The target is the N-terminal MTTase domain of RimO, the ribosomal protein uS12 methylthiotransferase of Frankia alni: RRVALVTLGCSRNEVDSEELAGRLAAQGWELVADAADADAVLVNTCGFVDAAKKDSIDALLAADDLRAGDGEPAGAGPRAVVAVGCLAERYGNELAASLPEADAVLGFDAYPSIGEHLDAVLG

The starting binder is a 117-residue nanobody: QLQLVESGGGLVQAGGSMRLSCAASGSSDFPYMGWHRQAPGKQRELVAAIIRTLPIYDDSVKGRFTISRDNTKNTVYLQMNSLKVEDTAVYYCARDKYEKHGKESYWGQGTQVTVSS

Co-folded model of the target and the binder:
Amino acid sequence: RRVALVTLGCSRNEVDSEELAGRLAAQGWELVADAADADAVLVNTCGFVDAAKKDSIDALLAADDLRAGDGEPAGAGPRAVVAVGCLAERYGNELAASLPEADAVLGFDAYPSIGEHLDAVLG
Amino acid sequence: QLQLVESGGGLVQAGGSMRLSCAASGSSDFPYMGWHRQAPGKQRELVAAIIRTLPIYDDSVKGRFTISRDNTKNTVYLQMNSLKVEDTAVYYCARDKYEKHGKESYWGQGTQVTVSS
């Protein structure tokens, strides 16, 4: 299964994204650069800098816009959009309730088993 | 086709309050509605946004500003309390809609807020 990892915000998120990428690869996921080619898009959100908050929301909504429609064949776009990172951690279930375009909003405690969480969202 | 009209700006002394309004002409459902500001010589920055029902604030205004919406009037509000000189800027309302081939952003003309010491 393929995952596209979109990293927003500061250099701290880049470090966390390197860790997430390593965990995903170790758990059998293929990392792809283009979200349109992925089965799942994982957005590593940022909640600490002004531009990154907007960029995080934009990335989640843009990833949902790439989503394969019902009945479309595999490879027509991602089937899952998942939020992680500090905006996701900070707003949690409130973000999930307000943004149904995100299939899951996961906190930092999900990082050790991130691949299992993505498998569960994809079903 | 969609027009956004800001109102409520003006001159206010530090410590004061002001409420901005952004009315839309036209019917449309947008998941993102926000307020941005641009001070002289600076880049436009996000102040507050409401994502359906979830308010999100820039840290510099958190606790002082409140964003809200009235769907019956197709209007979004920014209540600004405890105003500081550094809040002086042109304030723009924005709404974003996402289509299969990109983001459509709609902006108002801007309203000046000036906070004097």

The target site is mostly helical. It mixes nonpolar residues (Ile57, Leu61, Leu87, Tyr91, Leu95) with acids (Asp50, Asp58, Asp65, Glu101) and bases (Lys53, Lys54, Arg90). Numbering runs sequentially along each chain, following no antibody scheme. All structures and binding outcomes here are computed predictions, not measurements.

Problem: The starting design, our first running best, has no reliable pose, so its contacts are unknown. How is binding affected by Y98M/E99K in CDR3?

Solution: Negatively, the prediction says. This candidate also lacks a reliable pose, so no contacts explain the drop.

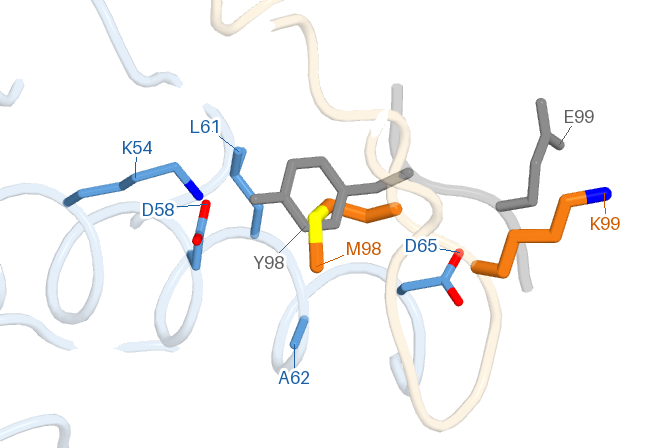
Y98M/E99K near target Asp58, Leu61 and Asp65, with old side chains gray, new ones orange and target residues blue. Only one of the repeated predictions is pictured each time, with dashes for its possible hydrogen bonds; a bond that most other predictions lack is treated as absent in the text.

Problem: Is binding lower or higher after E99V alone, which removes a CDR3 charge?

Solution: Neither; predicted binding is essentially the same. The pose remains uncertain, and we keep the starting design.

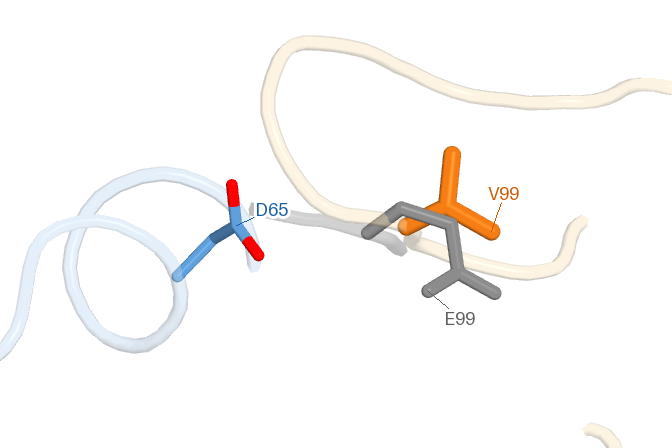
E99V with target Asp65.

Problem: D96Q/K100R neutralizes one CDR3 acid and swaps one base for another. Does it affect binding?

Solution: It seems to: modelled binding weakens, still with no trustworthy structure to show why.

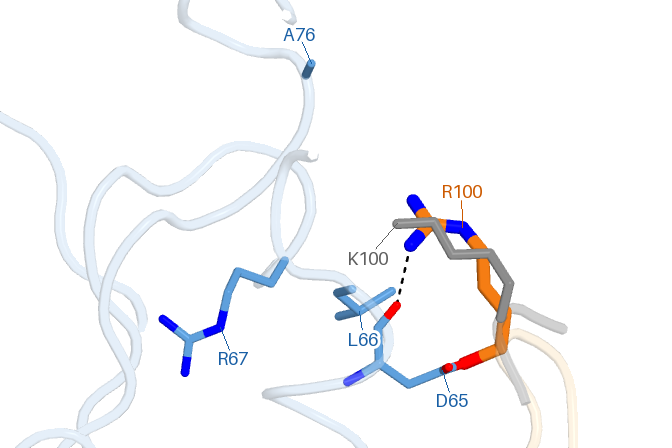
K100R with target Asp65, Leu66 and Arg67.

Problem: Y98I/E99R removes a ring and reverses a charge in CDR3. In which direction, if any, does binding move?

Solution: Downward, by prediction. Placement is again too uncertain to interpret, and the starting design stands.

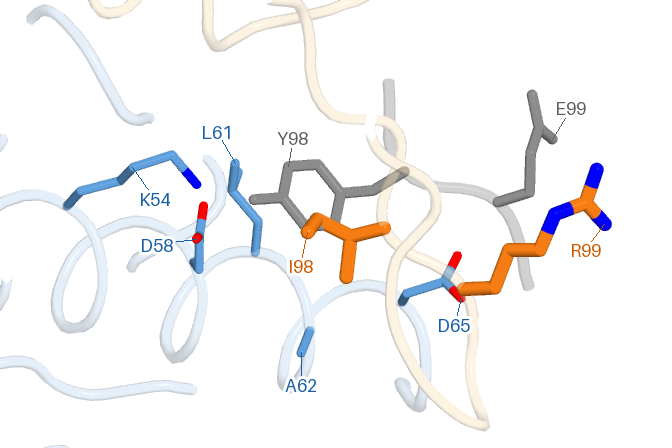
Y98I/E99R with target Asp58, Leu61 and Asp65.

Problem: A quick check on K103L, which makes a charged CDR3 residue nonpolar: gain, loss, or wash?

Solution: A large predicted gain, and a new running best. The binder now takes a definite pose, with Leu103 against target Asp58 and Leu61. An uncharged side chain of moderate size probably suits that leucine surface.

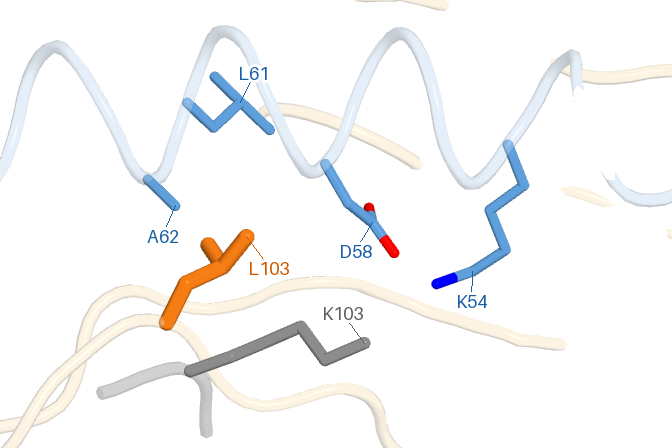
K103L with target Lys54, Asp58 and Leu61.

Problem: Say we engineer in L103W, enlarging that contact with target Asp58 and Leu61. Gain, loss, or no real change?

Solution: A large predicted loss, and the pose becomes uncertain again. Tryptophan's double ring may be too bulky here. Leucine stays.

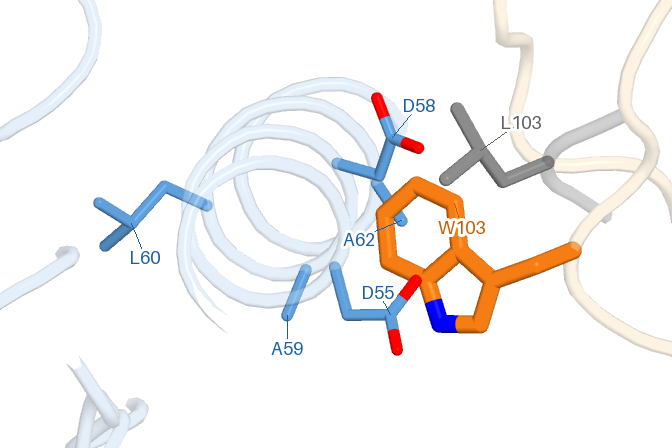
L103W, with the old binder laid onto the new pose, near target Asp55, Asp58 and Leu60.

Problem: Binder Met33 in CDR1 makes no lasting contact, while Leu103 meets target Asp58 and Leu61. How is binding affected by M33T/L103K?

Solution: Very negatively, in the model. Thr33 makes no lasting contact either. Lys103 forms a salt bridge with target Asp58 but sits near target Lys54. Repulsion and lost nonpolar packing are plausible causes, though M33T may contribute.

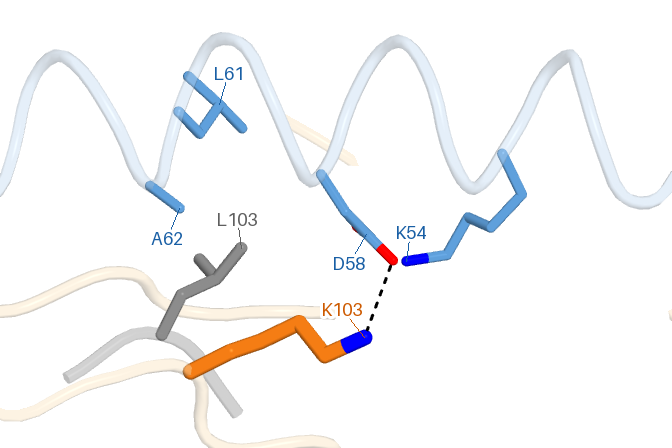
L103K with target Lys54, Asp58 and Leu61.

Problem: Binder Tyr98 rests on target Leu61 and Asp65, hydrogen bonding to Glu101 and the Leu61 backbone. Binder Leu103 shares that leucine. Is binding lower or higher after Y98K/L103Y?

Solution: Much higher, by prediction, and this candidate becomes the running best. Lys98 only grazes target Asp64 and Asp65. Tyr103 lies against target Leu61 and Asp65, with a backbone hydrogen bond to Asp65 and another hydrogen bond to Glu101. Its ring and hydroxyl appear to inherit the old tyrosine's job, although neither mutation is tested alone.

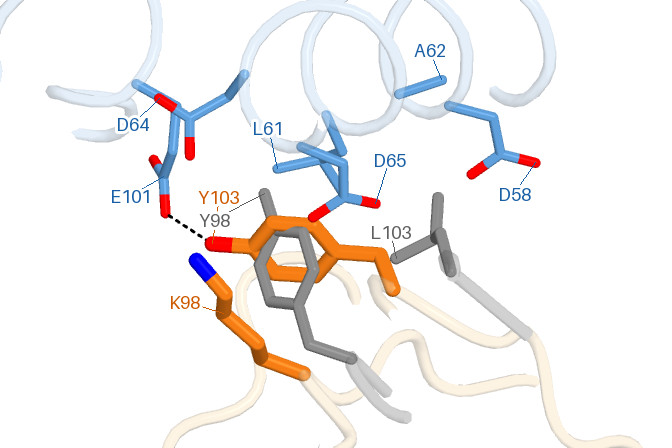
Y98K/L103Y with target Leu61, Asp65 and Glu101.

Problem: Ile56 in CDR2 contacts target Tyr91, and Gly102 in CDR3 brushes target Asp65. Does I56Y/G102R affect binding?

Solution: It seems to: predicted binding weakens. Tyr56 instead touches and hydrogen bonds to target Lys53, and Arg102 leans on target Asp65. Binder Asp59 loses its salt bridge to target Arg90. The new polar contacts may not repay these departures.

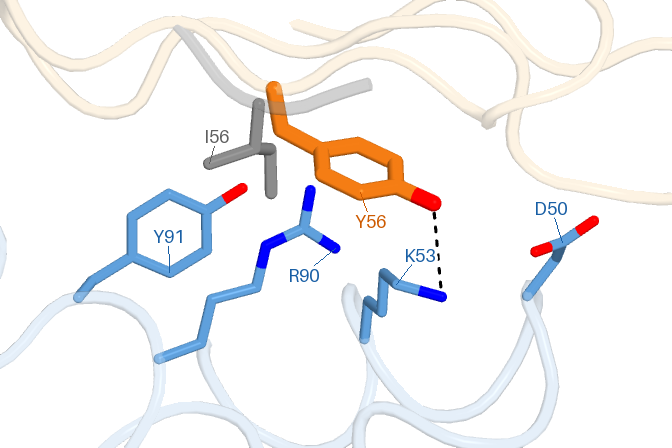
I56Y with target Lys53, Arg90 and Tyr91.

Problem: In CDR2, Thr53 hydrogen bonds to target Ser98, and Leu54 nestles among target Tyr91, Glu94 and Leu95. Which way does T53K/L54M move binding?

Solution: Neither way appreciably, as computed, so the running best stands. Lys53 gives up the hydrogen bond, while Met54 keeps leucine's partners. That bond may be dispensable, and methionine seems an adequate nonpolar substitute.

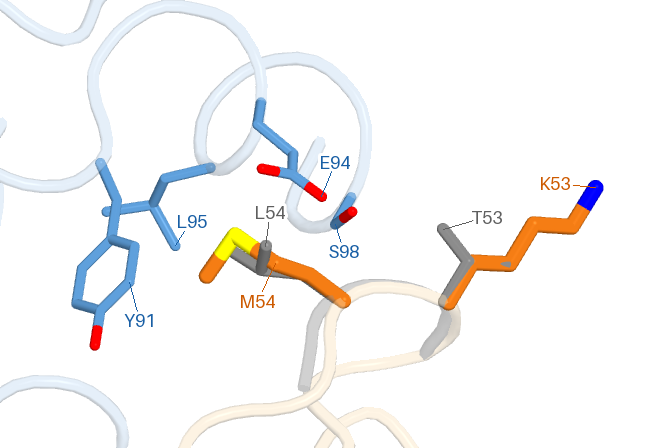
T53K/L54M with target Tyr91, Glu94, Leu95 and Ser98.

Problem: Binder Thr53 bonds to target Ser98, and the binder's own Asp58, also in CDR2, lies near the like-charged target Asp50. Is T53S/D58Y a gain, loss, or wash?

Solution: A predicted loss. Ser53 keeps the hydrogen bond and Tyr58 settles against target Asp50, but the bridge from binder Asp59 to target Arg90 disappears. Relieving a repulsion may cost a neighboring attraction.

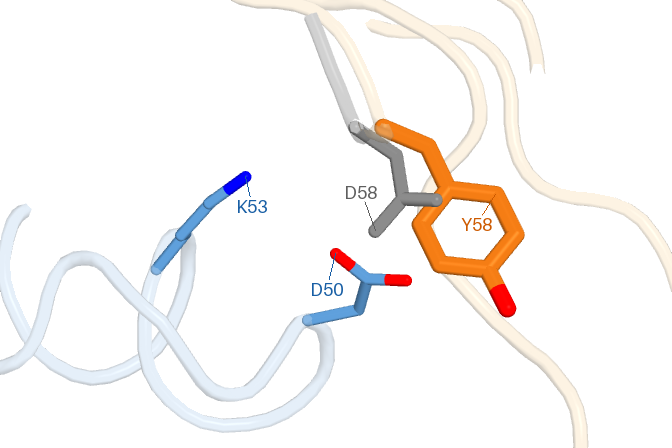
Binder D58Y with target Asp50 and Lys53.

Problem: Say we introduce L54M/Y103K, changing the CDR2 residue beside target Leu95 and the CDR3 residue spanning target Leu61, Asp65 and Glu101. Gain, loss, or no real change?

Solution: A large modelled loss. Met54 preserves its contacts, while Lys103 trades tyrosine's partners for a salt bridge with target Asp58, close to target Lys54. Since L54M was tolerated in an earlier pair, Y103K is the likelier cause.

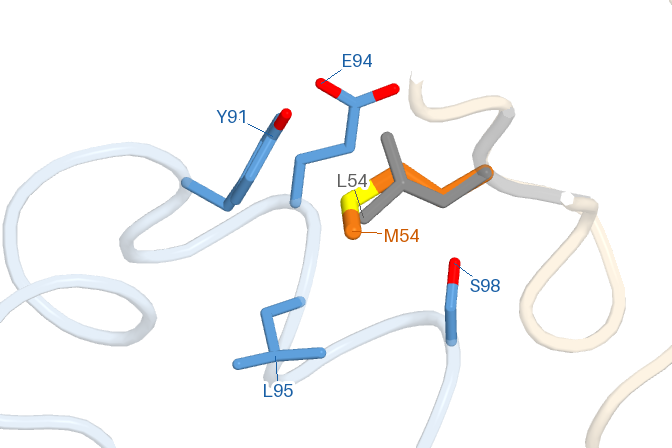
L54M with target Tyr91, Glu94 and Leu95.

Problem: With binder Ile56 on target Tyr91 and binder Tyr103 on target Leu61, how is binding affected by I56L/Y103K?

Solution: Very negatively, the model predicts. Leu56 keeps target Tyr91 and adds Lys53. Lys103 reaches target Leu61 and bridges to Asp58, but again approaches target Lys54. New salt bridges from binder Lys98 to target Asp64 and Asp65 apparently cannot compensate.

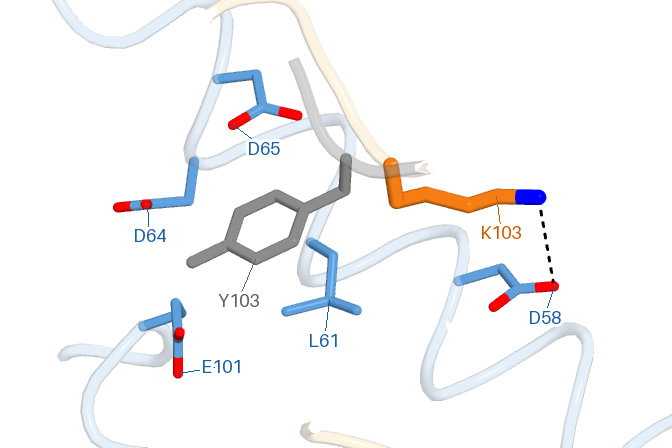
Y103K with target Asp58, Leu61, Asp65 and Glu101.

Problem: Ala94, at the base of CDR3, scarcely reaches target Lys54. Is binding lower or higher after A94Y?

Solution: Far lower, as predicted. Tyr94 does press against target Lys54, but other contacts shift, and binder Ile51 leaves target Leu95. The ring probably crowds a spot better suited to a small residue.

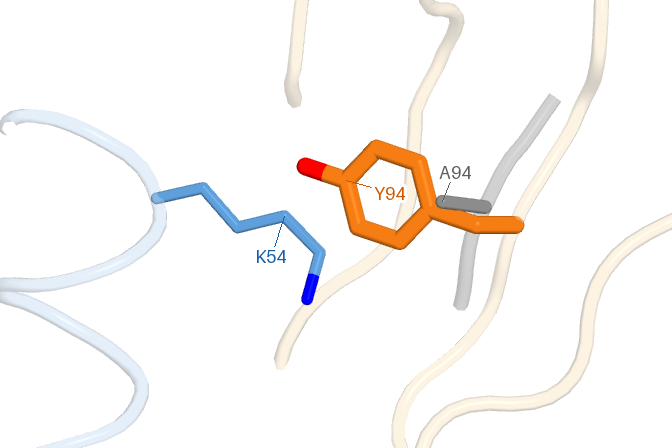
A94Y with target Lys54.

Problem: In CDR3, Tyr103 hydrogen bonds to target Asp65 and Glu101, and Ser105 to target Lys54. Does Y103L/S105T affect binding?

Solution: It seems to: computed binding weakens. Thr105 keeps its bond and adds packing, while Leu103 returns to target Asp58 and Leu61. Losing tyrosine's polar contacts may matter, but binder His36 also parts from target Lys54.

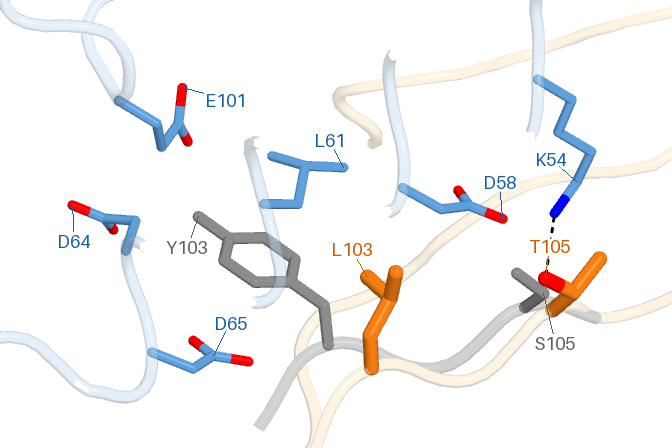
Y103L/S105T with target Lys54, Asp58, Leu61 and Glu101.

Problem: In CDR2, Pro55 skims target Tyr91 and Ile56 rests against it. In which direction, if any, does P55L/I56M move binding?

Solution: Slightly upward in the prediction, making this the running best. Leu55 remains peripheral, Met56 reaches both target Leu87 and Tyr91, and binder Leu54 gains a backbone hydrogen bond to target Ser98. Methionine's reach or a backbone freed from proline could be responsible.

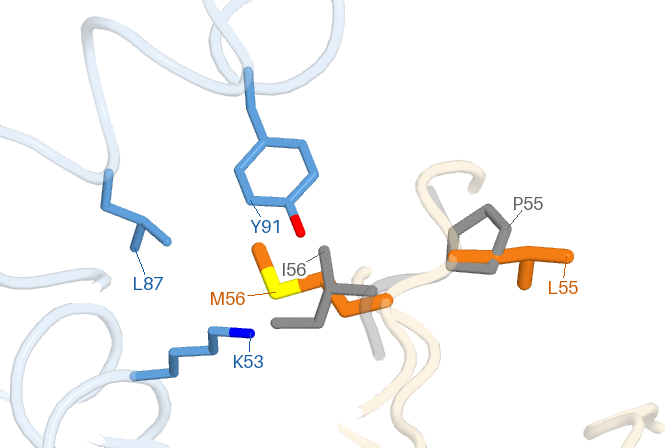
P55L/I56M with target Lys53, Leu87 and Tyr91.

Problem: Binder Leu54 touches target Tyr91, Glu94, Leu95 and Ser98, while binder Gly102 brushes target Asp65. A quick check on L54V/G102Y: gain, loss, or wash?

Solution: A predicted wash, so neither mutation is kept. The shorter Val54 loses target Leu95 and Ser98. Tyr102 makes a backbone hydrogen bond to target Asp65, while binder Tyr103 loses its packing there and its bond to target Glu101. New backbone bonds from binder Leu46 and Thr53 may help offset the losses.

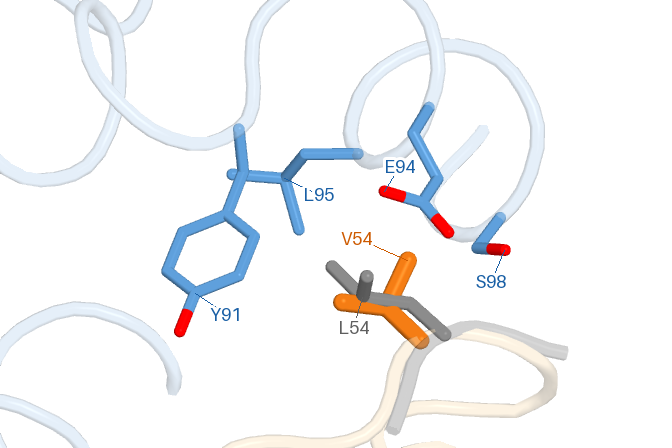
L54V with target Tyr91, Glu94, Leu95 and Ser98.

Problem: Binder Met56 covers target Leu87 and Tyr91. Asp96 in CDR3 bridges to target Lys54 and touches Leu61, near the target's Asp58. Say we make M56L/D96E: gain, loss, or no real change?

Solution: A large predicted loss. Leu56 loses target Leu87, and Glu96 keeps the salt bridge but leaves target Leu61. In CDR1, Pro31 and Tyr32 come off target Leu61 and Ile57, respectively. Even conservative swaps can apparently unsettle packing, though their separate effects are unknown.

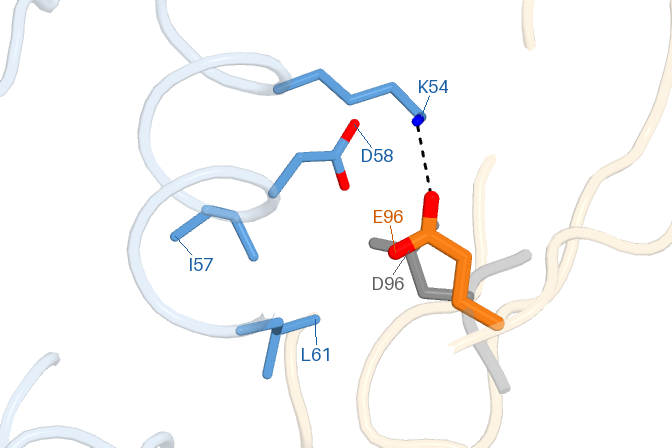
D96E with target Lys54, Ile57, Asp58 and Leu61.

The overall best design carries P55L/I56M/Y98K/K103Y, has a confidently modelled interface, and is predicted to bind far better than the start: QLQLVESGGGLVQAGGSMRLSCAASGSSDFPYMGWHRQAPGKQRELVAAIIRTLLMYDDSVKGRFTISRDNTKNTVYLQMNSLKVEDTAVYYCARDKKEKHGYESYWGQGTQVTVSS

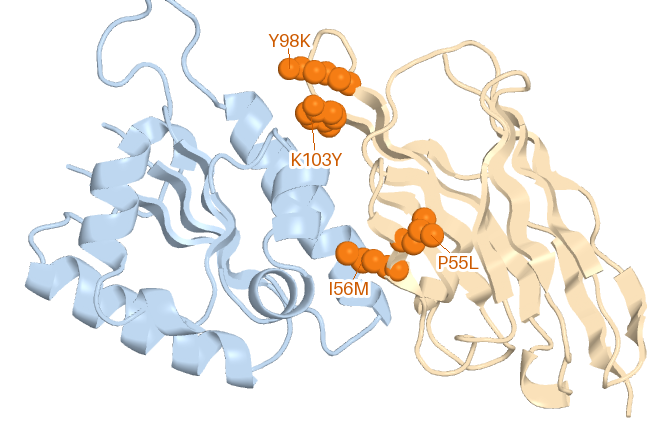
The final complex, with the target pale blue, the binder pale orange and side chains that differ from the start as orange spheres.

The predictions favor a binder that covers the target's nonpolar patches and bonds to their polar edges. Binder position 103 stands out: tyrosine, alongside Lys98, covers target Leu61 and reaches Glu101, with leucine a workable second choice. In CDR2, nonpolar, nonaromatic side chains at 54 and 56 suit the patch around target Tyr91, with some latitude at 54.

Supporting contacts, not tested individually, include binder Pro31, Tyr32 and Ile51 over target Ile57 and Leu61, and binder His36 and Trp107 against target Lys54. Salt bridges join binder Arg52, Asp59 and Asp96 to target Glu101, Arg90 and Lys54, respectively.

The predictions disfavor lysine or tryptophan at binder position 103 and tyrosine at 94. On the weaker evidence of paired mutations, they also disfavor tyrosine at 56 or 58 and glutamate at 96. Preserving the existing packing appears to matter more than adding salt bridges.